A small binder on a MarR family regulator, change by change

The surface that this binder covers is part greasy and part charged. One end of it is a patch of aliphatic side chains along a helix, running into a loop that carries a tryptophan. Next to this lies a second helix, which shows the binder a mix of small, greasy and polar residues. Between and around them sit several lysines, some on the strands and some on the loops, so a binder meets both oily ground and a good deal of positive charge.

The target is a MarR family transcriptional regulator from Eubacteriales, and proteins of this family typically bind DNA to control genes. The binder is a minibinder of 81 residues. All the structures and all the gains and losses described here are computed, and none has been measured.

Target sequence: MITQKGYEELVKIDSIRTLRVFLKLAQLANFEGNTSVTQSVIAKELNLKNKSNVNIAIAELFQKDFIRKKIEGKKITYYLNPDYFVTQKGYKVLQKDYENLNFDISLALKNLNWEEI

Starting binder sequence: NNVDAEKYTSHKKVQEFIREFAERARGKVTIELGVEDGLKVIIIKAPKNLSAKIFEMKDGAYVIIITEDGVDQPFYVPAEQ

Folding the sequences together gives this model.
Amino acid sequence: MITQKGYEELVKIDSIRTLRVFLKLAQLANFEGNTSVTQSVIAKELNLKNKSNVNIAIAELFQKDFIRKKIEGKKITYYLNPDYFVTQKGYKVLQKDYENLNFDISLALKNLNWEEI
Amino acid sequence: NNVDAEKYTSHKKVQEFIREFAERARGKVTIELGVEDGLKVIIIKAPKNLSAKIFEMKDGAYVIIITEDGVDQPFYVPAEQ
């Protein structure tokens, strides 16, 4: 369920593509307030030409703190900000999972498999 | 590092990314300029299915997409002041 604060922030998004990607993530989010749907699946469901359009939208959502990500090997899970989107699991529990998610570009570079190059 | 990142962008943090990617790839990169969906894009390819796409947004910010084995990680780099 999108919160009142979530609606207030969503109306500030200038990009229809970014808004549609957020709404798709909210539609697909499970009871834990997250989803592991791939950018290719999102692009297909929104009838976008390629996943670069989805990636650009996700970067904007991440920058505005609508979502954060958790990376486990090759699996990326997107968590929606409980300030903007809550499930019946409740804000306090959702926020505990969300607040500890942080991953920057320098760490991403270090974690790539460079050894065989 | 032999990559001249300045010829691709004036954004200092994006230059740093390009240099670091190239250095970690031991200089084994190709860098191409293109346009995708009306946005300028810098495409960096390394061996073993490692790559990056760097999109210049209309406001001078950048979106960097790091790809390994088909798995994309997008990042936002704000415009310089």

In the starting model, the binder's helix 1 lays F17, E20, F21, R24 and A25 along the target's I105, L109 and W114. The binder's strands 3 and 4 add L50, F55, M57, V63, I64 and I66, which reach the target's I56 on one side and I105, L109 and L112 on the other. Strand 5 brings D72, which pairs with the target's K51, followed by Q73, P74, F75 and Y76. Each mutant below is made from the best design so far, which I call the baseline, and it replaces the baseline only if it is predicted to bind better.

The first mutant carries Y76F, on binder strand 5. Against the target it is predicted to perform on par with the baseline, which stays. Y76 lies against the target's A59, E60 and Q63, and F76 keeps A59 and Q63 but lets go of E60. The two side chains differ only by a hydroxyl, so the ring probably does most of the work here.

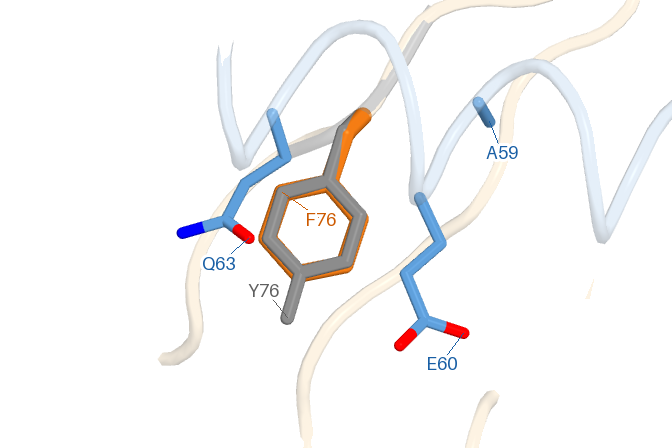
Close-up of Y76F, with the old side chain in gray, the new one in orange and the target's A59, E60 and Q63 in blue. The close-ups each come from a single predicted structure, whose polar contacts are dashed; some don't hold up in repeat predictions, and the text doesn't count them.

Next comes K48Q, in a binder loop. It leaves the modelled hold on the target as it was, and the baseline is kept. K48 touches the target's E116, and so does Q48, while the binder's R26 picks up a contact with the target's I117. The positive charge at 48 seems to matter little, perhaps because glutamine is also long and polar.

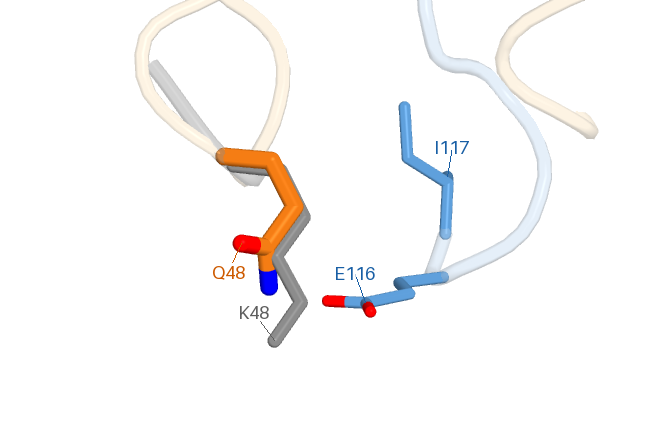
Close-up of K48Q beside the target's E116 and I117.

F55D changes a residue on binder strand 3. Its computed effect on binding is a large reduction, so the change is dropped. F55 sits against the target's S52 and I56. The model cannot place this mutant on the target with any confidence, so there are no new contacts to read. A likely reason is that a small, charged aspartate is a poor partner for the greasy I56.

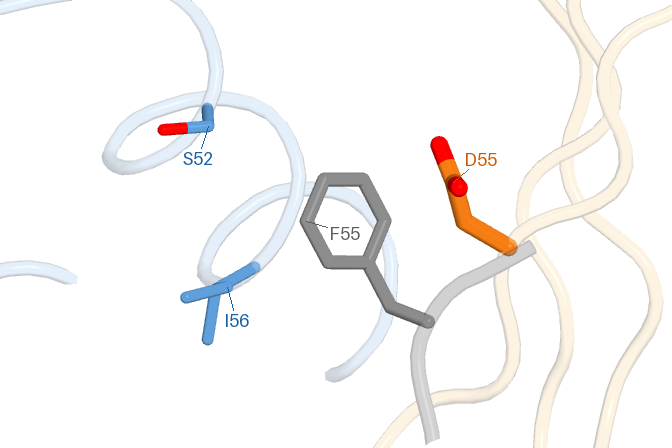
Close-up of F55D with the target's S52 and I56.

R24W alters binder helix 1. The predicted outcome for engagement of the target is a heavy loss, and the baseline stands. R24 lies along the target's L109, K110 and W114; W24 keeps K110 and W114 but loses L109. Nearby, the binder's I66 also comes away from I105 and L109. New contacts form, among them a salt bridge from the binder's K48 to the target's E115, but they do not make up for it. The bulk of tryptophan may disturb the greasy contacts around it.

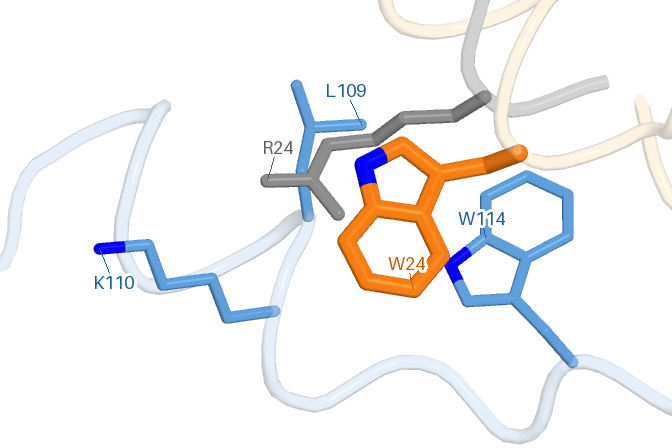
Close-up of R24W with the target's L109, K110 and W114.

The same position is changed again in R24K. Binding-wise, this mutant is predicted to be unchanged, and the baseline is not replaced. K24 still lies against the target's L109 and W114 and gives up only K110. Lysine, like arginine, is long, flexible and positively charged, which probably explains why the swap is tolerated.

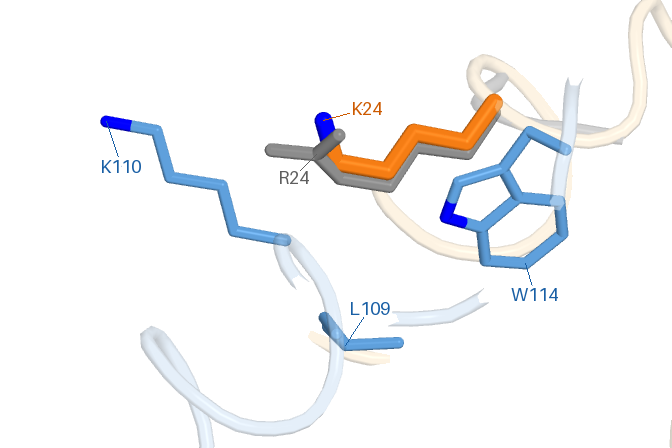
Close-up of R24K with the target's L109, K110 and W114.

Q73E falls on binder strand 5. The expected consequence is weakened binding, and the change is not kept. Q73 rests on the target's I71, whereas E73 turns to the target's K69 and forms a salt bridge with it. On paper that looks like a good trade, and the contacts alone don't explain why it is a poor one. Losing the contact with I71 may be part of the cost.

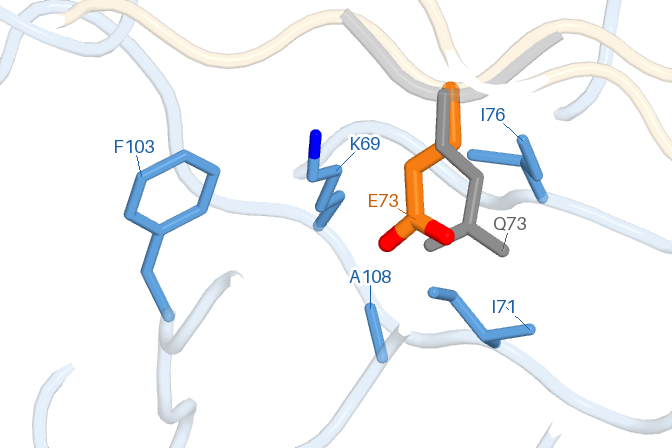
Close-up of Q73E with the target's K69, I71, I76, F103 and A108.

E36P sits on binder strand 1. Against the target, this mutant is predicted to perform far worse than the baseline, which remains. E36 makes a hydrogen bond to the target's S52, and P36 makes no lasting contact with the target at all. Proline has no polar side-chain group with which to replace that bond, which is the simplest reading of the loss.

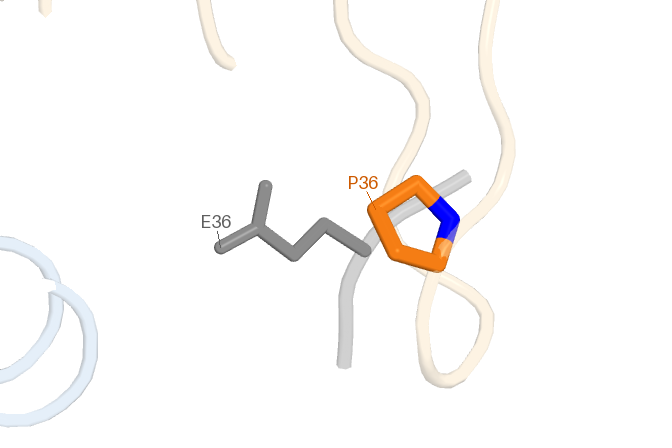
Close-up of E36P, with the old binder laid onto the new pose and no target residue close enough to be drawn.

F21M returns to binder helix 1. It leaves the modelled hold on the target looser than before, so F21 stays. F21 reaches both L109 and W114 of the target, while M21 keeps only W114. The binder's K48 also loses its touch on E116. Methionine is greasy but not aromatic, and it probably fills this spot less well than the ring does.

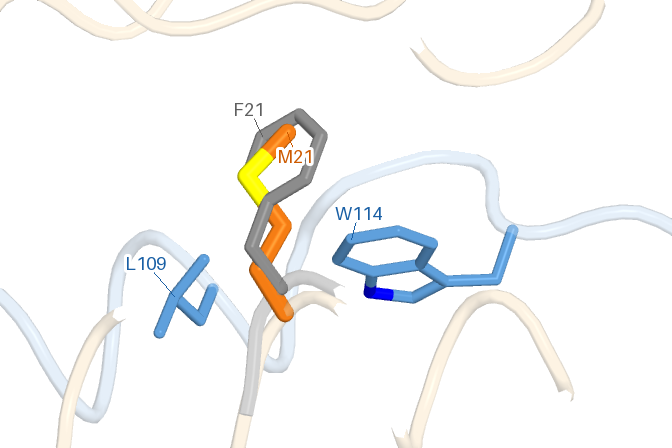
Close-up of F21M with the target's L109 and W114.

D72P is on binder strand 5. The predicted effect on binding is a reduction, and the baseline is unchanged. D72 holds the target's K51 by a salt bridge and N55 by a hydrogen bond. P72 has only greasy contact to offer, with N55, I56 and A59. The whole pose shifts as well: the binder's E36 loses its bond to S52, and E20 gains one to S106. The loss of the charged partner for K51 is a plausible cause, though the shift makes it hard to isolate.

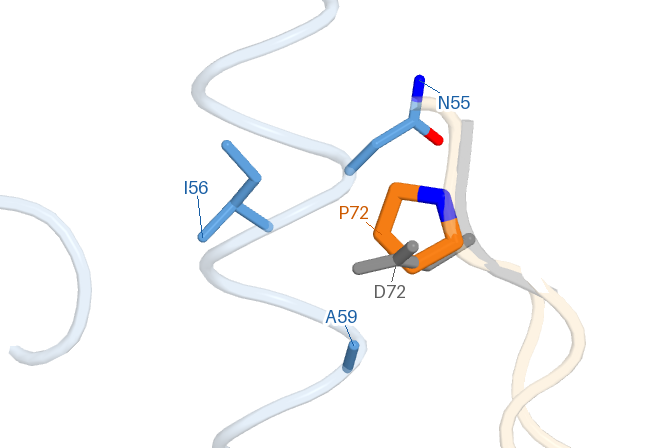
Close-up of D72P, with the old binder laid onto the new pose, beside the target's N55, I56 and A59.

V63E lies on binder strand 4. Its outcome for engagement of the target is computed to be a large loss, and V63 is retained. V63 nestles against the target's I56 and A59. With glutamate there, the model finds no placement it can trust, so the new contacts are unknown. Putting a negative charge where two greasy residues meet the binder would be expected to cost binding.

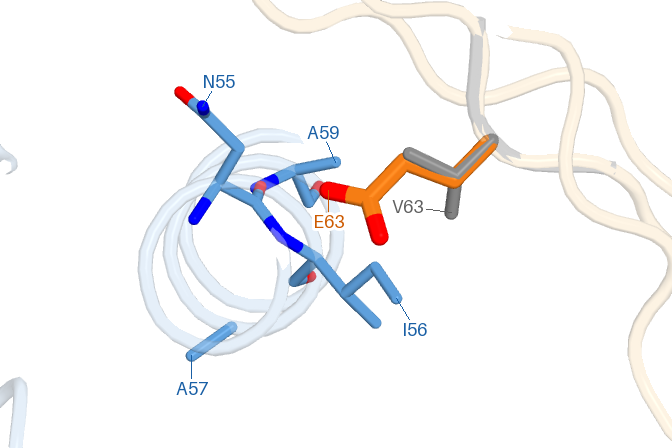
Close-up of V63E, with the mutant laid onto the earlier design's pose, beside the target's N55, I56, A57 and A59.

F55H takes up the strand 3 position again. Binding-wise, this mutant is predicted to be impaired, though less severely than F55D, and the baseline holds. H55 still touches the target's I56 but no longer S52. Elsewhere the binder's E36 loses its bond to S52, I66 leaves I105 and Y76 leaves A59. Histidine keeps a ring but is more polar than phenylalanine, which may suit I56 less well.

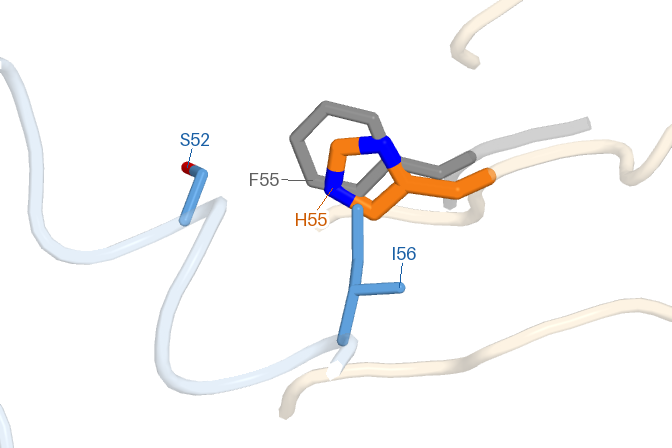
Close-up of F55H with the target's S52 and I56.

A25G trims a residue on binder helix 1. The expected consequence is preserved binding, with no new baseline. A25 sits on the target's W114, and G25 makes only faint contact with W114 and I117. The binder's R24 also loses L109, and K48 loses E116. The alanine methyl group is so small that its removal probably gives up little.

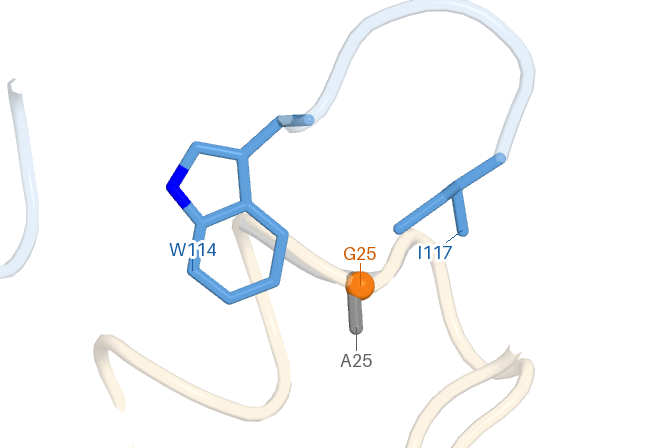
Close-up of A25G with the target's W114 and I117.

I66F changes the middle of binder strand 4. Against the target it is predicted to perform worse than the baseline, so I66 stays. I66 touches I105, L109 and L112 of the target, and F66 keeps only L112. Around it, the binder's F21 loses L109, A25 loses W114 and E68 loses its hydrogen bond to the backbone of N113. The larger ring probably does not fit the space that isoleucine fills.

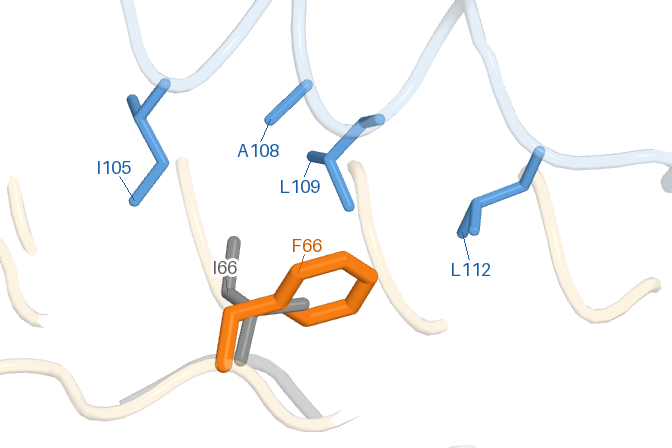
Close-up of I66F with the target's I105, A108, L109 and L112.

P74F is on binder strand 5. It leaves the modelled hold on the target far looser, and the change is discarded. P74 sits against the target's N55, I58 and A59. No reliable placement comes out for F74, so its contacts cannot be described. Phenylalanine is much larger than proline, and a lack of room is the likeliest reason.

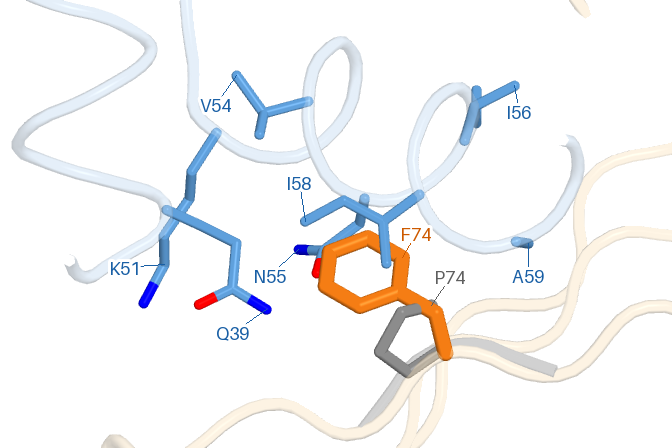
Close-up of P74F, with the mutant laid onto the earlier design's pose, beside the target's Q39, K51, V54, N55, I56, I58 and A59.

V35E is on binder strand 1. Its predicted effect on binding is an improvement, and this mutant becomes the new baseline. Neither V35 nor E35 makes a lasting contact with the target, so the contacts do not explain the gain. One guess is that the added negative charge is favorable near a surface rich in lysine, but nothing in the model confirms it.

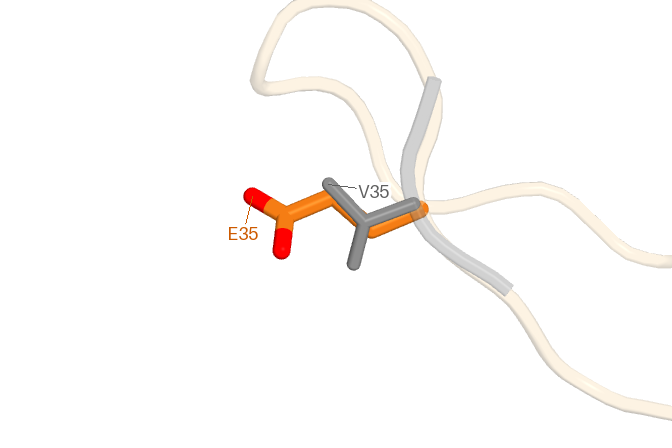
Close-up of V35E, where no target residue is close enough to be drawn.

Q73R, now with E35 in place, returns to strand 5. The computed outcome for engagement of the target is a heavy loss, and the V35E baseline stays. R73 keeps the contact with the target's I71 and adds a hydrogen bond to the backbone of the target's G73. Meanwhile the binder's D37 loses its salt bridge with the target's K49. A positive charge among the target's lysines is a plausible source of the penalty.

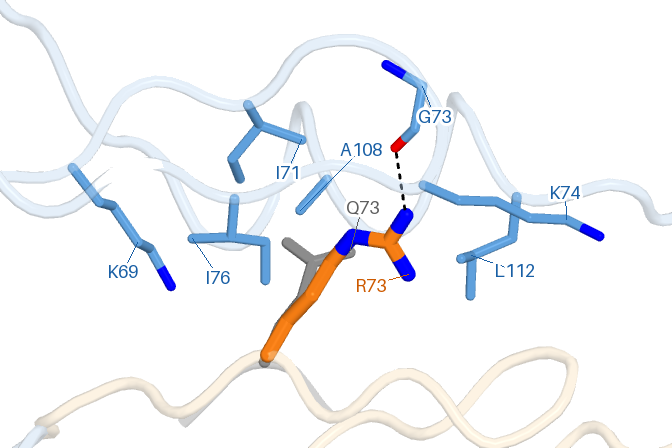
Close-up of Q73R with the target's K69, I71, G73, K74, I76, A108 and L112.

P74H tests the neighboring position once more. Binding-wise, this mutant is predicted to be badly impaired, and P74 remains. In the current baseline P74 touches the target's N55, I58, A59 and F62. As with F74, the model has no trustworthy placement for H74. Histidine too is larger than proline, which fits the idea that space is short here.

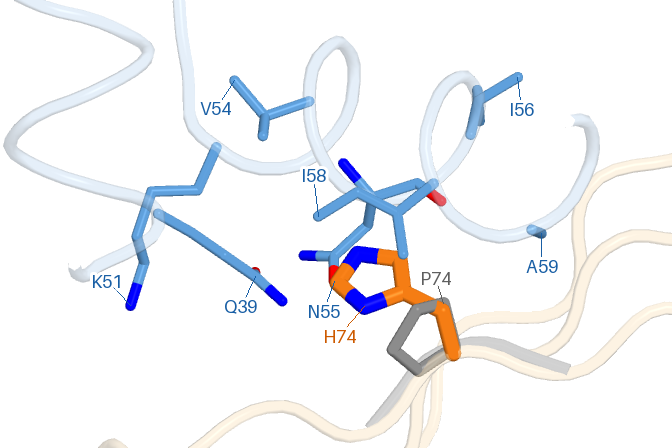
Close-up of P74H, with the mutant laid onto the earlier design's pose, beside the target's Q39, K51, V54, N55, I56, I58 and A59.

F75L changes the next residue along strand 5. The expected consequence is weakened binding, and the baseline keeps F75. L75 holds on to the target's F103, I105 and A108 but loses D104. The binder's I64 and I66 both leave I105, and F21 leaves L109. Leucine is smaller than phenylalanine and has no ring, so it probably fills this greasy pocket less completely.

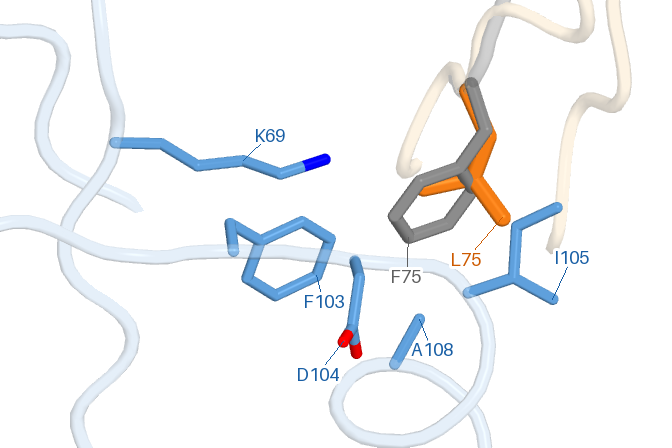
Close-up of F75L with the target's K69, F103, D104, I105 and A108.

Q73D puts an aspartate on strand 5, again with E35 present. Against the target, this mutant is predicted to perform far better than the baseline, and it takes over that role. Q73 rests on the target's I71, while D73 forms a salt bridge with K69 and lies against I76. The backbone of the binder's P74 also gains a hydrogen bond to K69, though P74 gives up A59. The new charge pairing probably helps, but E73 made one with K69 too and was predicted to bind worse, so charge cannot be the whole story. The shorter side chain may matter, as may the E35 background, which the Q73E mutant lacked.

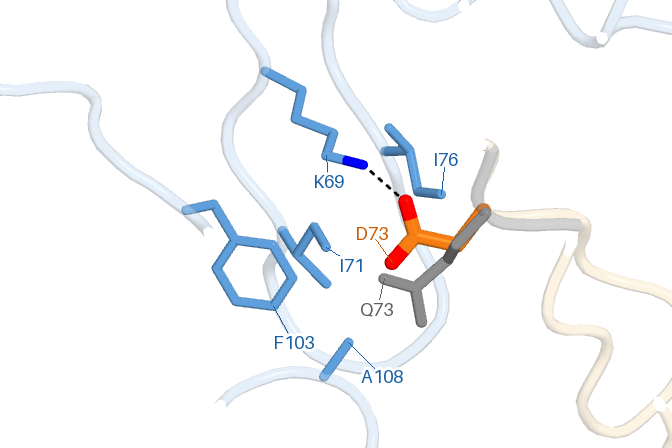
Close-up of Q73D with the target's K69, I71, I76, F103 and A108.

The best design overall therefore carries V35E and Q73D, and it is predicted to bind far better than the starting binder. The model places it on the target with confidence.

Final binder sequence: NNVDAEKYTSHKKVQEFIREFAERARGKVTIELGEEDGLKVIIIKAPKNLSAKIFEMKDGAYVIIITEDGVDDPFYVPAEQ

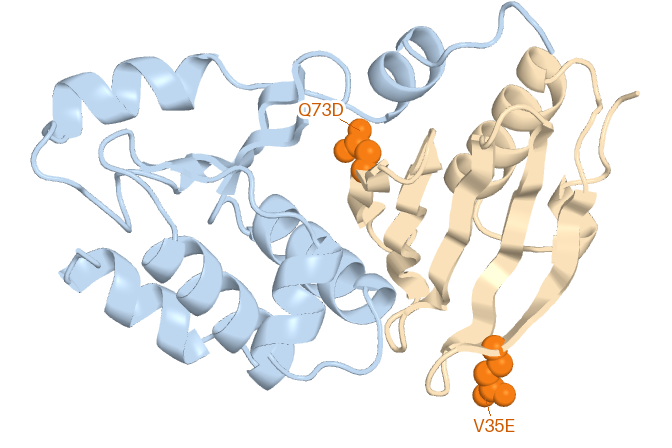
The whole final complex, with the target in pale blue, the binder in pale orange and the side chains that differ from the start as orange spheres.

What does this target want from a binder? The predictions favor greasy side chains of the right shape over its oily ground. Phenylalanine is preferred at binder positions 21, 55 and 75, where methionine, histidine or aspartate, and leucine respectively are all expected to cost binding. Isoleucine is preferred to phenylalanine at 66, and valine to glutamate at 63. Position 74 favors proline, since both larger rings tried there are predicted to fail badly.

The polar positions are just as particular. Glutamate at 36, which bonds to the target's S52, and aspartate at 72, which pairs with K51, are both favored over proline. At 73, aspartate beside K69 is strongly favored, while arginine is strongly disfavored. Glutamate also did poorly there, though it was tried before V35E came in, so a negative charge alone is no guarantee. At 24, a long, positively charged side chain suits the ground around L109 and W114, and tryptophan does not.

Other positions are forgiving. Y76 can lose its hydroxyl, K48 can become glutamine and A25 can become glycine with little predicted effect. Glutamate at 35 is favored for reasons the contacts do not show, a reminder that a residue away from the interface can still count.

The things to avoid, then, are charge against I56 and A59, extra bulk at 74 and positive charge at 73. A new contact is not proof of a better binder either: several of the mutants predicted to be weaker gained salt bridges or hydrogen bonds while losing ground elsewhere.